Scientist: The target is a TonB C-terminal domain-containing protein from Bacteroidota: MNIKNFTKVFLIFSIMLVSFNSFSQKKQILTEEEQVQEEVGKEIETAFKSEAFLKKMSKKFPTIKGYVVTDISVVQNGKIATFFKVDSDIKDNDFFEFLSDYLLNYKFNFKLPKQQKYKIRQTIEI

The starting design is a nanobody: DVQLVESGGGLVQPGGSLRLSCAASESTFMKSQMAWYRQGPGEQRELVAVITSDGLTFYADSVKGRFTISRDNAKNMVYLLMSNLRPEDTAVYYCNRSAFGPWGQGTQVTVSS

Backbone model:
């Protein structure tokens, strides 16, 4: 068996393992408010540092920098049901329209028990 | 220019009722969450009630069971039905999406014996 065939088999095996793990993984149900607070903070920080988000920001709002303190309600399917600006040094209403839409369409990688919801205060650096 | 116009405030006695109205100048506002806020003398503006675009409602503890938020998307209207009013409900009431501008002039509610 030559080295080209070995490498091809290895790559196919690696792709199948990644795909299998993705399909077999189910979202965890978080039952404690402290866990929810920590995971929300982690996922939002990651999302706002992502290449996709930064590309959108550089294109639509290239000069926007600052902080936003938000209150969000996280509900059972890992969605944000409500968004509120609590405080910010940013004054651009079009940016807040964009931010609101982005957060209200965001889906966390966890779920909550039936009928459970949490109000989470989050500070976001832009 | 999006405008929000609050109306329906007035002077009422304790235990009375009022229905506040919020007219939005554009129908695109009705695709967003809408909320009522109030600001008493010398106080910060506080959230009173919120209704999501799909009709889910949330209330401040101080008004639960007494106030009802609703919306009529066909008319670009949001309402706040206030029942069993108390002196501490005295405030200027505002409607808004998510507490970012623009803000309307508000409508004064005064509960006094």
């Amino acid at each position: 068996m030559n080295i080209k065939n070995f490498t091809k088999v290895f790559l196919i095996f690696s792709i199948m393992l990644v795909s299998f793990n993705s399909f077999s993984q189910k979202k965890q149900i978080l039952t404690e408010e402290e866990q929810v607070q920590e995971e929300v903070g982690k996922e939002i920080e990651t999302a706002f540092k992502s290449e996709a988000f930064l590309k959108k920001m550089s294109k639509k709002f290239p000069t926007i920098k600052g902080y936003v303190v938000t209150d969000i309600s996280v509900v059972q399917n890992g969605k944000i049901a409500t968004f509120f600006k609590v405080d910010s040094d940013i004054k651009d209403n079009d940016f807040f329209e964009f931010l609101s839409d982005y957060l209200l369409n965001y889906k966390f990688n966890f779920k909550l028990p039936k009928q459970q919801k949490y109000k989470i205060r989050q500070t976001i650096e832009i | 220019d999006v405008q929000l116009v609050e109306s329906g405030g007035g002077l009422v006695q304790p235990g009375g009722s009022l229905r506040l109205s919020c007219a939005a100048s554009e129908s695109t506002f009705m695709k967003s969450q809408m909320a009522w806020y109030r600001q008493g003398p010398g106080e910060q503006r506080e959230l009173v009630a919120v209704i999501t675009s799909d009709g889910l409602t949330f209330y401040a503890d101080s008004v639960k069971g007494r106030f009802t938020i609703s919306r009529d998307n066909a008319k670009n209207m949001v309402y706040l039905l206030m029942s069993n009013l108390r002196p501490e409900d005295t405030a200027v009431y505002y409607c808004n999406r998510s507490a970012f501008g623009p803000w309307g002039q508000g409508t004064q509610v005064t509960v006094s014996s």

Numbering sequentially along each chain, without an antibody scheme, how does it sit?

Colleague: All structures and binding effects here are computed, so they are plausible estimates rather than measurements. The binder lies against a target strand, A81 to V86, and a neighbouring helix. Binder A35, Y37, L47 and V50 surround target F84, while binder Q33 and S98 hydrogen-bond to the strand's backbone. In CDR3, R97, F100 and G101 reach the helix.

Scientist: Is binding lower or higher after R97H, A99R and G101P, all in CDR3?

Colleague: Much lower, by prediction. Originally, R97 forms a salt bridge with target E97, A99 grazes target K85, and the G101 backbone hydrogen-bonds to target N93. The variant has no reliable placement, so its contacts are unknown and no single swap can be blamed.

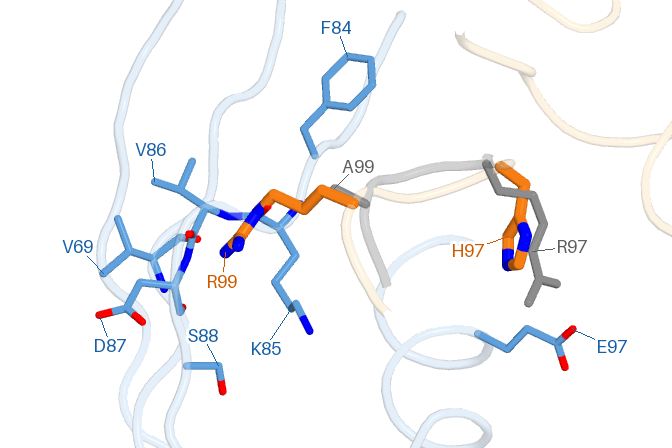
A99R and R97H are laid onto the earlier pose near target F84, K85 and E97, with old side chains gray, new ones orange and target residues blue. Throughout, dashed lines are the polar contacts of just the one model drawn; the discussion ignores those that don't recur across predictions.

Scientist: Does V50T, in CDR2, do anything to binding at all?

Colleague: Yes, it is predicted to weaken it greatly. V50 rests against target F84, and with threonine no convincing complex emerges. The two side chains are similar in shape, so the likely problem is a hydroxyl in the greasy patch around that ring.

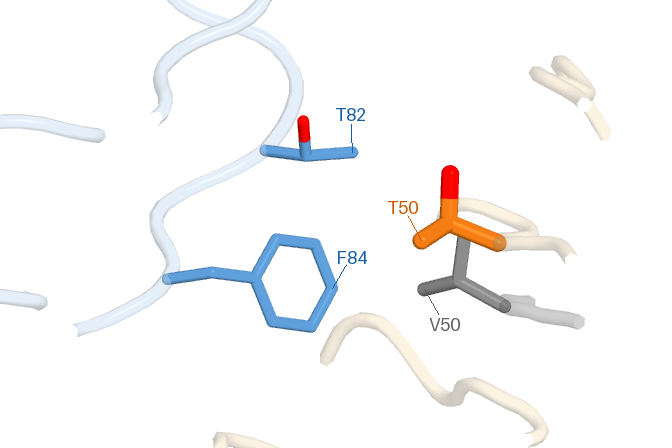
V50T is shown with target T82 and F84.

Scientist: Does A99L make this a better binder?

Colleague: No, a far worse one in the prediction. Alanine only brushes target K85, yet leucine leaves the binder without a dependable pose. A branched, greasy side chain may disturb the loop, but that light contact doesn't explain it.

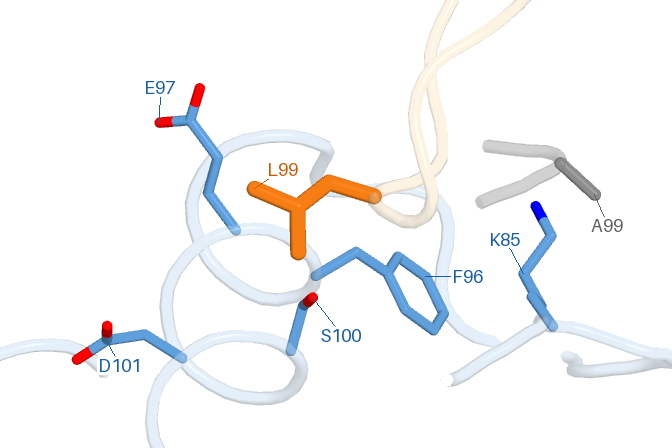
A99L is laid onto the earlier pose near target K85, F96 and E97.

Scientist: Claim: the F100R variant binds better than the incumbent, our best design so far. Agree or disagree?

Colleague: Disagree; it is expected to bind worse. F100 nestles between strand and helix, against target F83, K85, N93, F96 and E97. Arginine gives no trustworthy pose, probably because a flexible, charged chain replaces a ring poorly among aromatic neighbours.

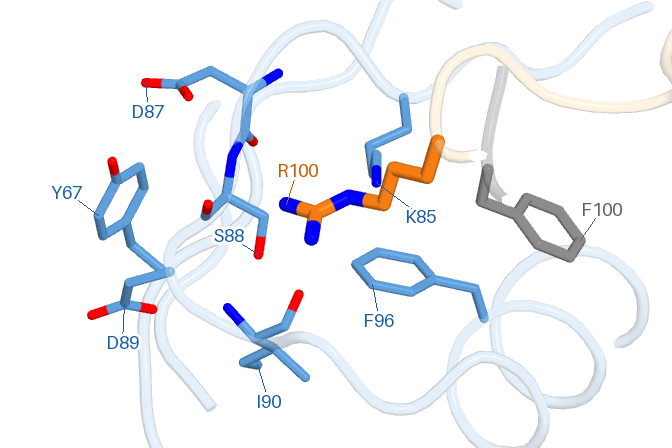
F100R is laid onto the earlier pose near target K85, D87 and F96.

Scientist: After T52S and F58L in CDR2, plus R97H, does it bind more or less avidly?

Colleague: Far less avidly, the prediction suggests. T52 skims target A81 and T82, F58 leans on target T82 and K117, and R97 pairs with target E97. The variant cannot be placed with confidence. Smaller CDR2 side chains may cover the strand less well, though the effects aren't separable.

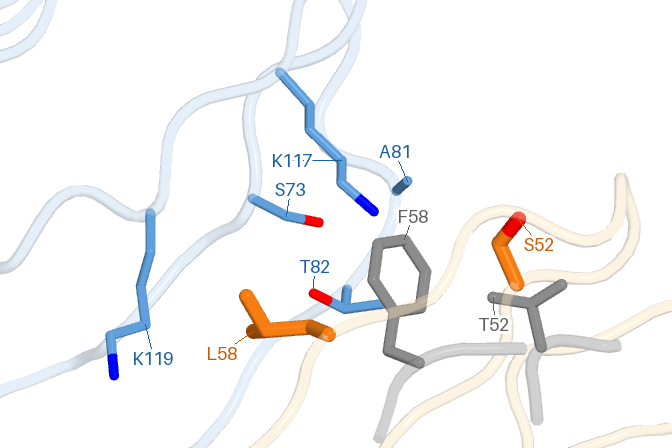
F58L and T52S are shown with target A81, T82 and K117.

Scientist: Is the variant with F58M, A99Q and F100I predicted to be the better binder?

Colleague: No, predicted far worse, so the starting design remains the incumbent. The swaps remove one ring from target T82 and K117 and another from the strand and helix junction, while enlarging residue 99. No clear pose results. Lost aromatic packing is a plausible cause.

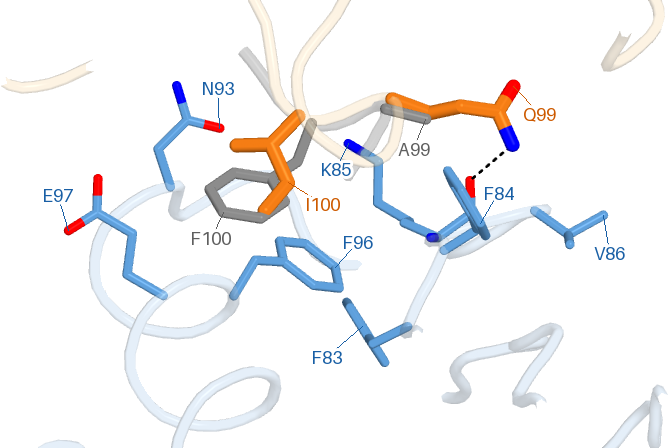
F100I and A99Q are shown with target F83, K85 and F96.

Scientist: Is binding lower or higher after F29R in CDR1, with R97H and G101P?

Colleague: Higher, as modelled, and all three swaps carry forward. Residue 29 has no persistent target contact before or after. H97 gives up the salt bridge and only grazes target F83, F84 and E97. P101 rests against target N93, replacing glycine's hydrogen bond. Proline may stiffen the loop, but the contacts don't explain the gain. R97H and G101P, which also appear in the first variant, are evidently acceptable in this combination.

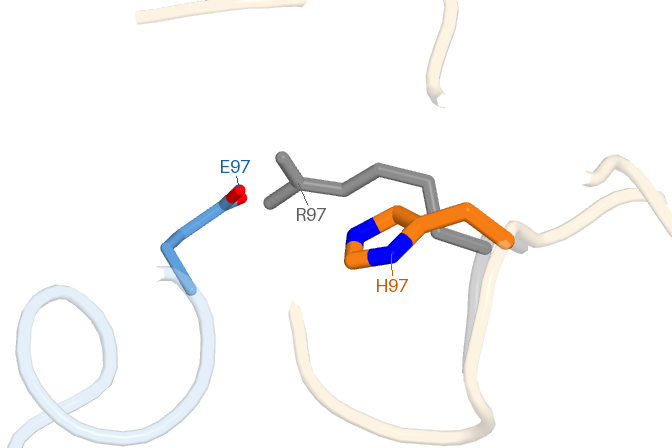
R97H is shown with target E97.

Scientist: On this incumbent, does A99R do anything to binding at all?

Colleague: Yes, it weakens predicted binding, so alanine stays. Both side chains make only glancing contact with target F84 and K85, which leaves the loss unexplained.

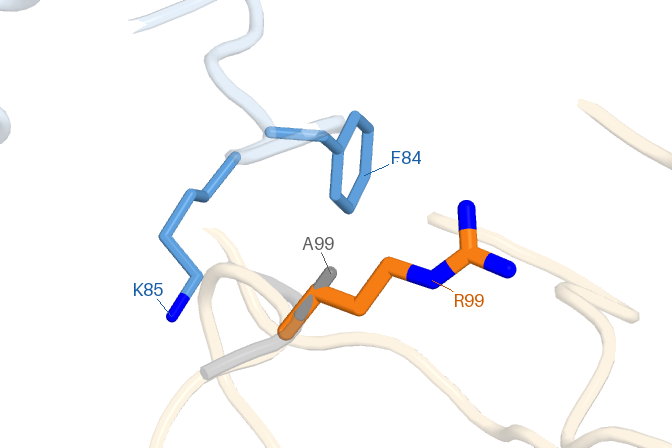
A99R is shown with target F84 and K85.

Scientist: Do K31N, H97Q and P101S make this a better binder?

Colleague: No, a worse one, as computed. Residue 31, in CDR1, has no lasting target contact either way. Q97 keeps only a light touch on target E97. S101 trades packing against target N93 for a backbone hydrogen bond to it, and binder F100 gains packing with target F83. Those gains apparently don't compensate; losing proline's rigidity or lysine's charge might matter.

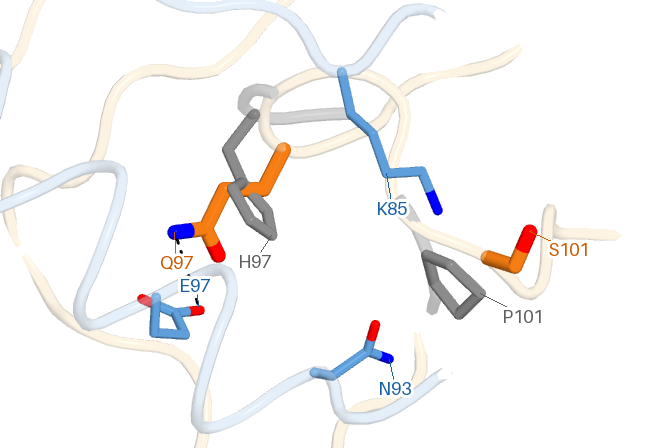
P101S and H97Q are shown with target K85, N93 and E97.

Scientist: Claim: the variant with S98L, A99E and P101Q beats the incumbent. Agree or disagree?

Colleague: Disagree; it is predicted to bind far worse. S98 sits against target F83, hydrogen-bonds to its backbone, and pairs backbone to backbone with target K85. A99 brushes the same strand, and P101 meets target N93. The variant finds no credible pose. Leucine may be too bulky so near the strand, though the other swaps could contribute.

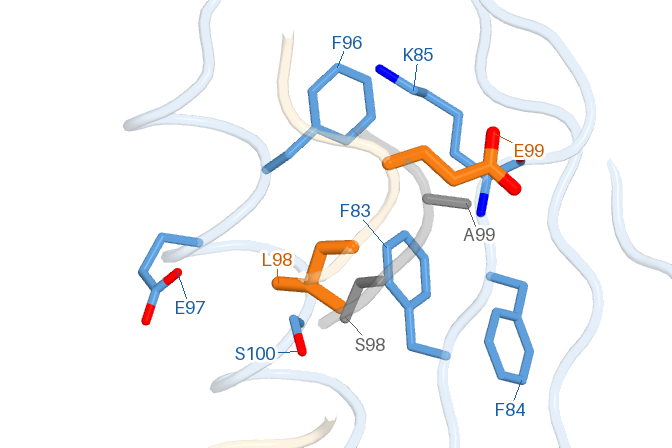
S98L and A99E are shown with target F83, F84 and K85.

Scientist: After S32K, in CDR1, does it bind more or less avidly?

Colleague: More avidly, it seems from the prediction, and this becomes the incumbent. Serine has no consistent target contact, whereas lysine forms salt bridges with target E97 and D101. Its length and positive charge likely let CDR1 reach the acidic face of the helix.

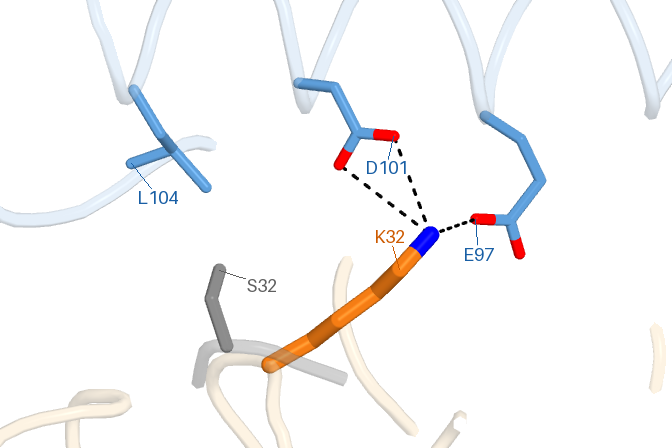
S32K is shown with target E97, D101 and L104.

Scientist: Is the S98T variant predicted to be the better binder here?

Colleague: No, predicted far worse. Serine hydrogen-bonds with the backbone of target F83 and K85, while threonine yields no reliable complex. It keeps the hydroxyl and adds only a methyl group, suggesting very little spare room against the strand.

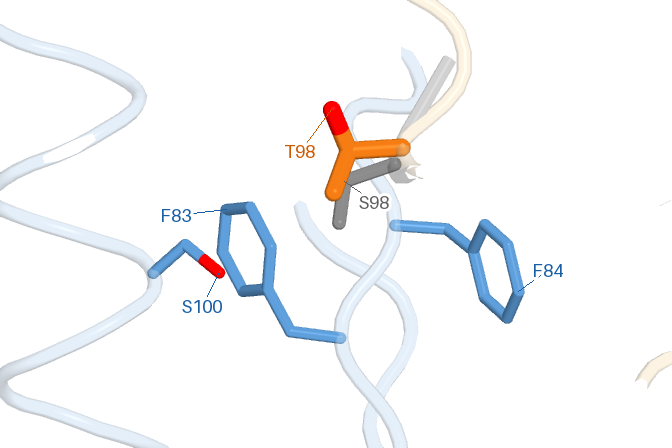
S98T is shown with target F83, F84 and S100.

Scientist: Is binding lower or higher after V50Q, T52V and F100M?

Colleague: Much lower, as computed. In the incumbent, V50 presses on target T82 and F84, T52 skims target A81 and T82, and F100 lies against target K85, F96 and E97. The variant's placement is uncertain. Added polarity at 50 and a lost ring at 100 both echo earlier losses, but neither is isolated here.

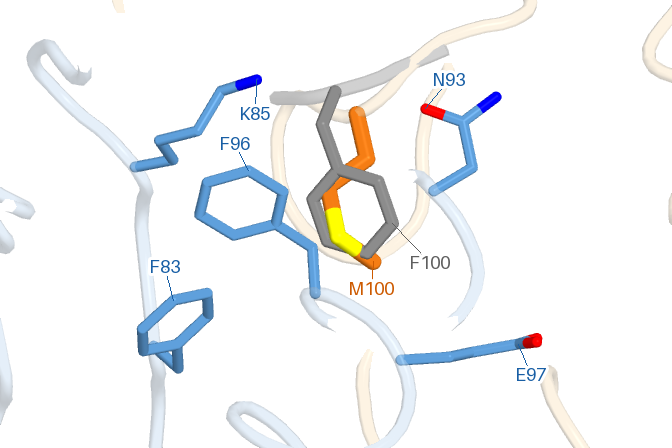
F100M is shown with target K85, F96 and E97.

Scientist: Does F100R do anything to binding on the present incumbent?

Colleague: Yes, it sharply weakens modelled binding. The ring's packing against target K85, F96 and E97 gives way to no definite pose. Even with acidic E97 nearby, positive charge seems no substitute for phenylalanine.

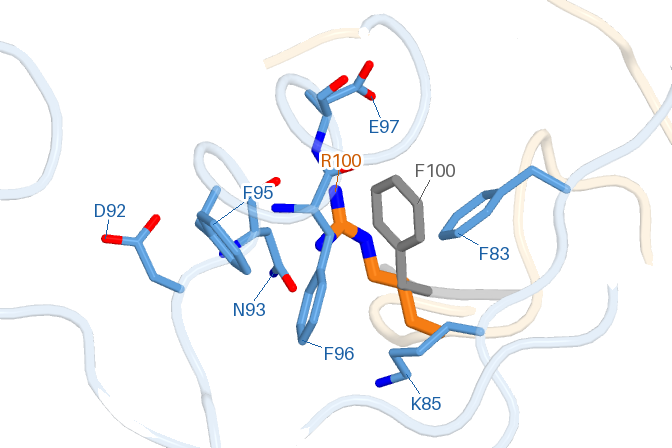
F100R is laid onto the earlier pose near target K85, F96 and E97.

Scientist: Does F100Q make this a better binder?

Colleague: No, it is expected to be far worse. Glutamine removes the same ring contacts and also leaves the pose unresolved. Since it is neutral, the common problem is probably the missing ring rather than charge alone.

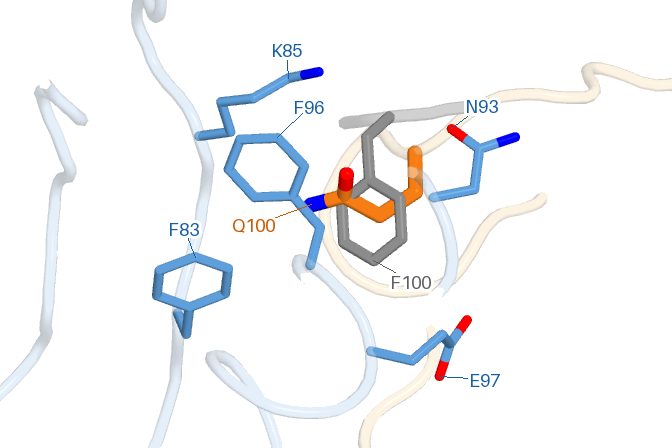
F100Q is shown with target F83, K85, F96 and E97.

Scientist: Claim: adding A99R now gives a better binder than the incumbent. Agree or disagree?

Colleague: Agree, it is predicted to bind better, and the swap is kept. Like alanine, arginine grazes target F84 and K85, and it adds a light touch on target V86, which hardly explains the gain. The only sequence difference from the earlier, unfavorable single swap is binder K32, so the effect appears to depend on the rest of the design.

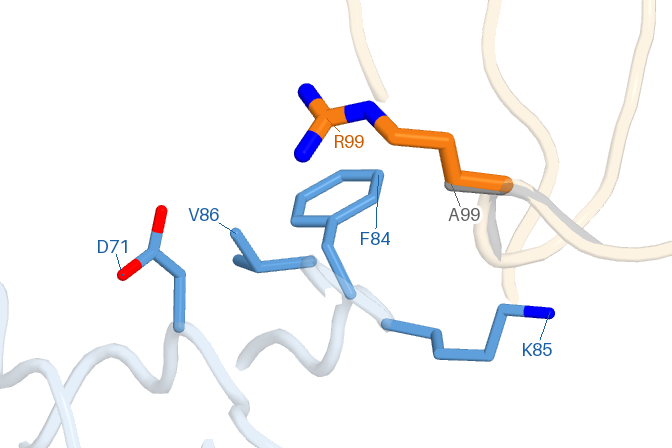
A99R is shown with target D71, F84, K85 and V86.

Scientist: Which design is best overall?

Colleague: The one carrying F29R, S32K, R97H, A99R and G101P: DVQLVESGGGLVQPGGSLRLSCAASESTRMKKQMAWYRQGPGEQRELVAVITSDGLTFYADSVKGRFTISRDNAKNMVYLLMSNLRPEDTAVYYCNHSRFPPWGQGTQVTVSS

It is predicted to bind far better than the start, with moderate confidence in the interface. In this complex, binder R29 forms a salt bridge with target E97, binder K32 with target D101, and binder D54 with target K79. Binder H97 also hydrogen-bonds to target E97.

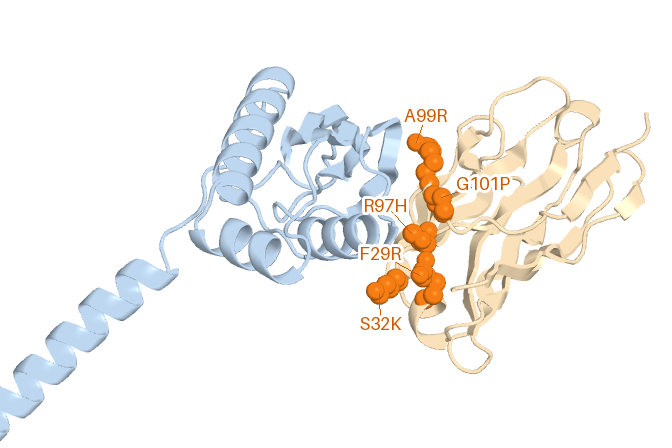
The whole final complex is shown with the target pale blue, the binder pale orange and side chains that differ from the start as orange spheres.

Scientist: So what does this target want from a binder?

Colleague: The predictions favor a hydrophobic cradle for target F84, made of binder A35, Y37, L47 and V50, with binder Q33 and F58 covering the adjoining strand. They favor a small serine at 98 against that strand's backbone and phenylalanine at 100 between strand and helix. The helix's acidic face suits long, positive CDR1 side chains, most clearly K32. Binder R29, H97 and P101 are supported as a group, and R99 only alongside K32. The predictions argue against polar residues at 50, extra bulk at 98, leucine at 99 and giving up the ring at 100.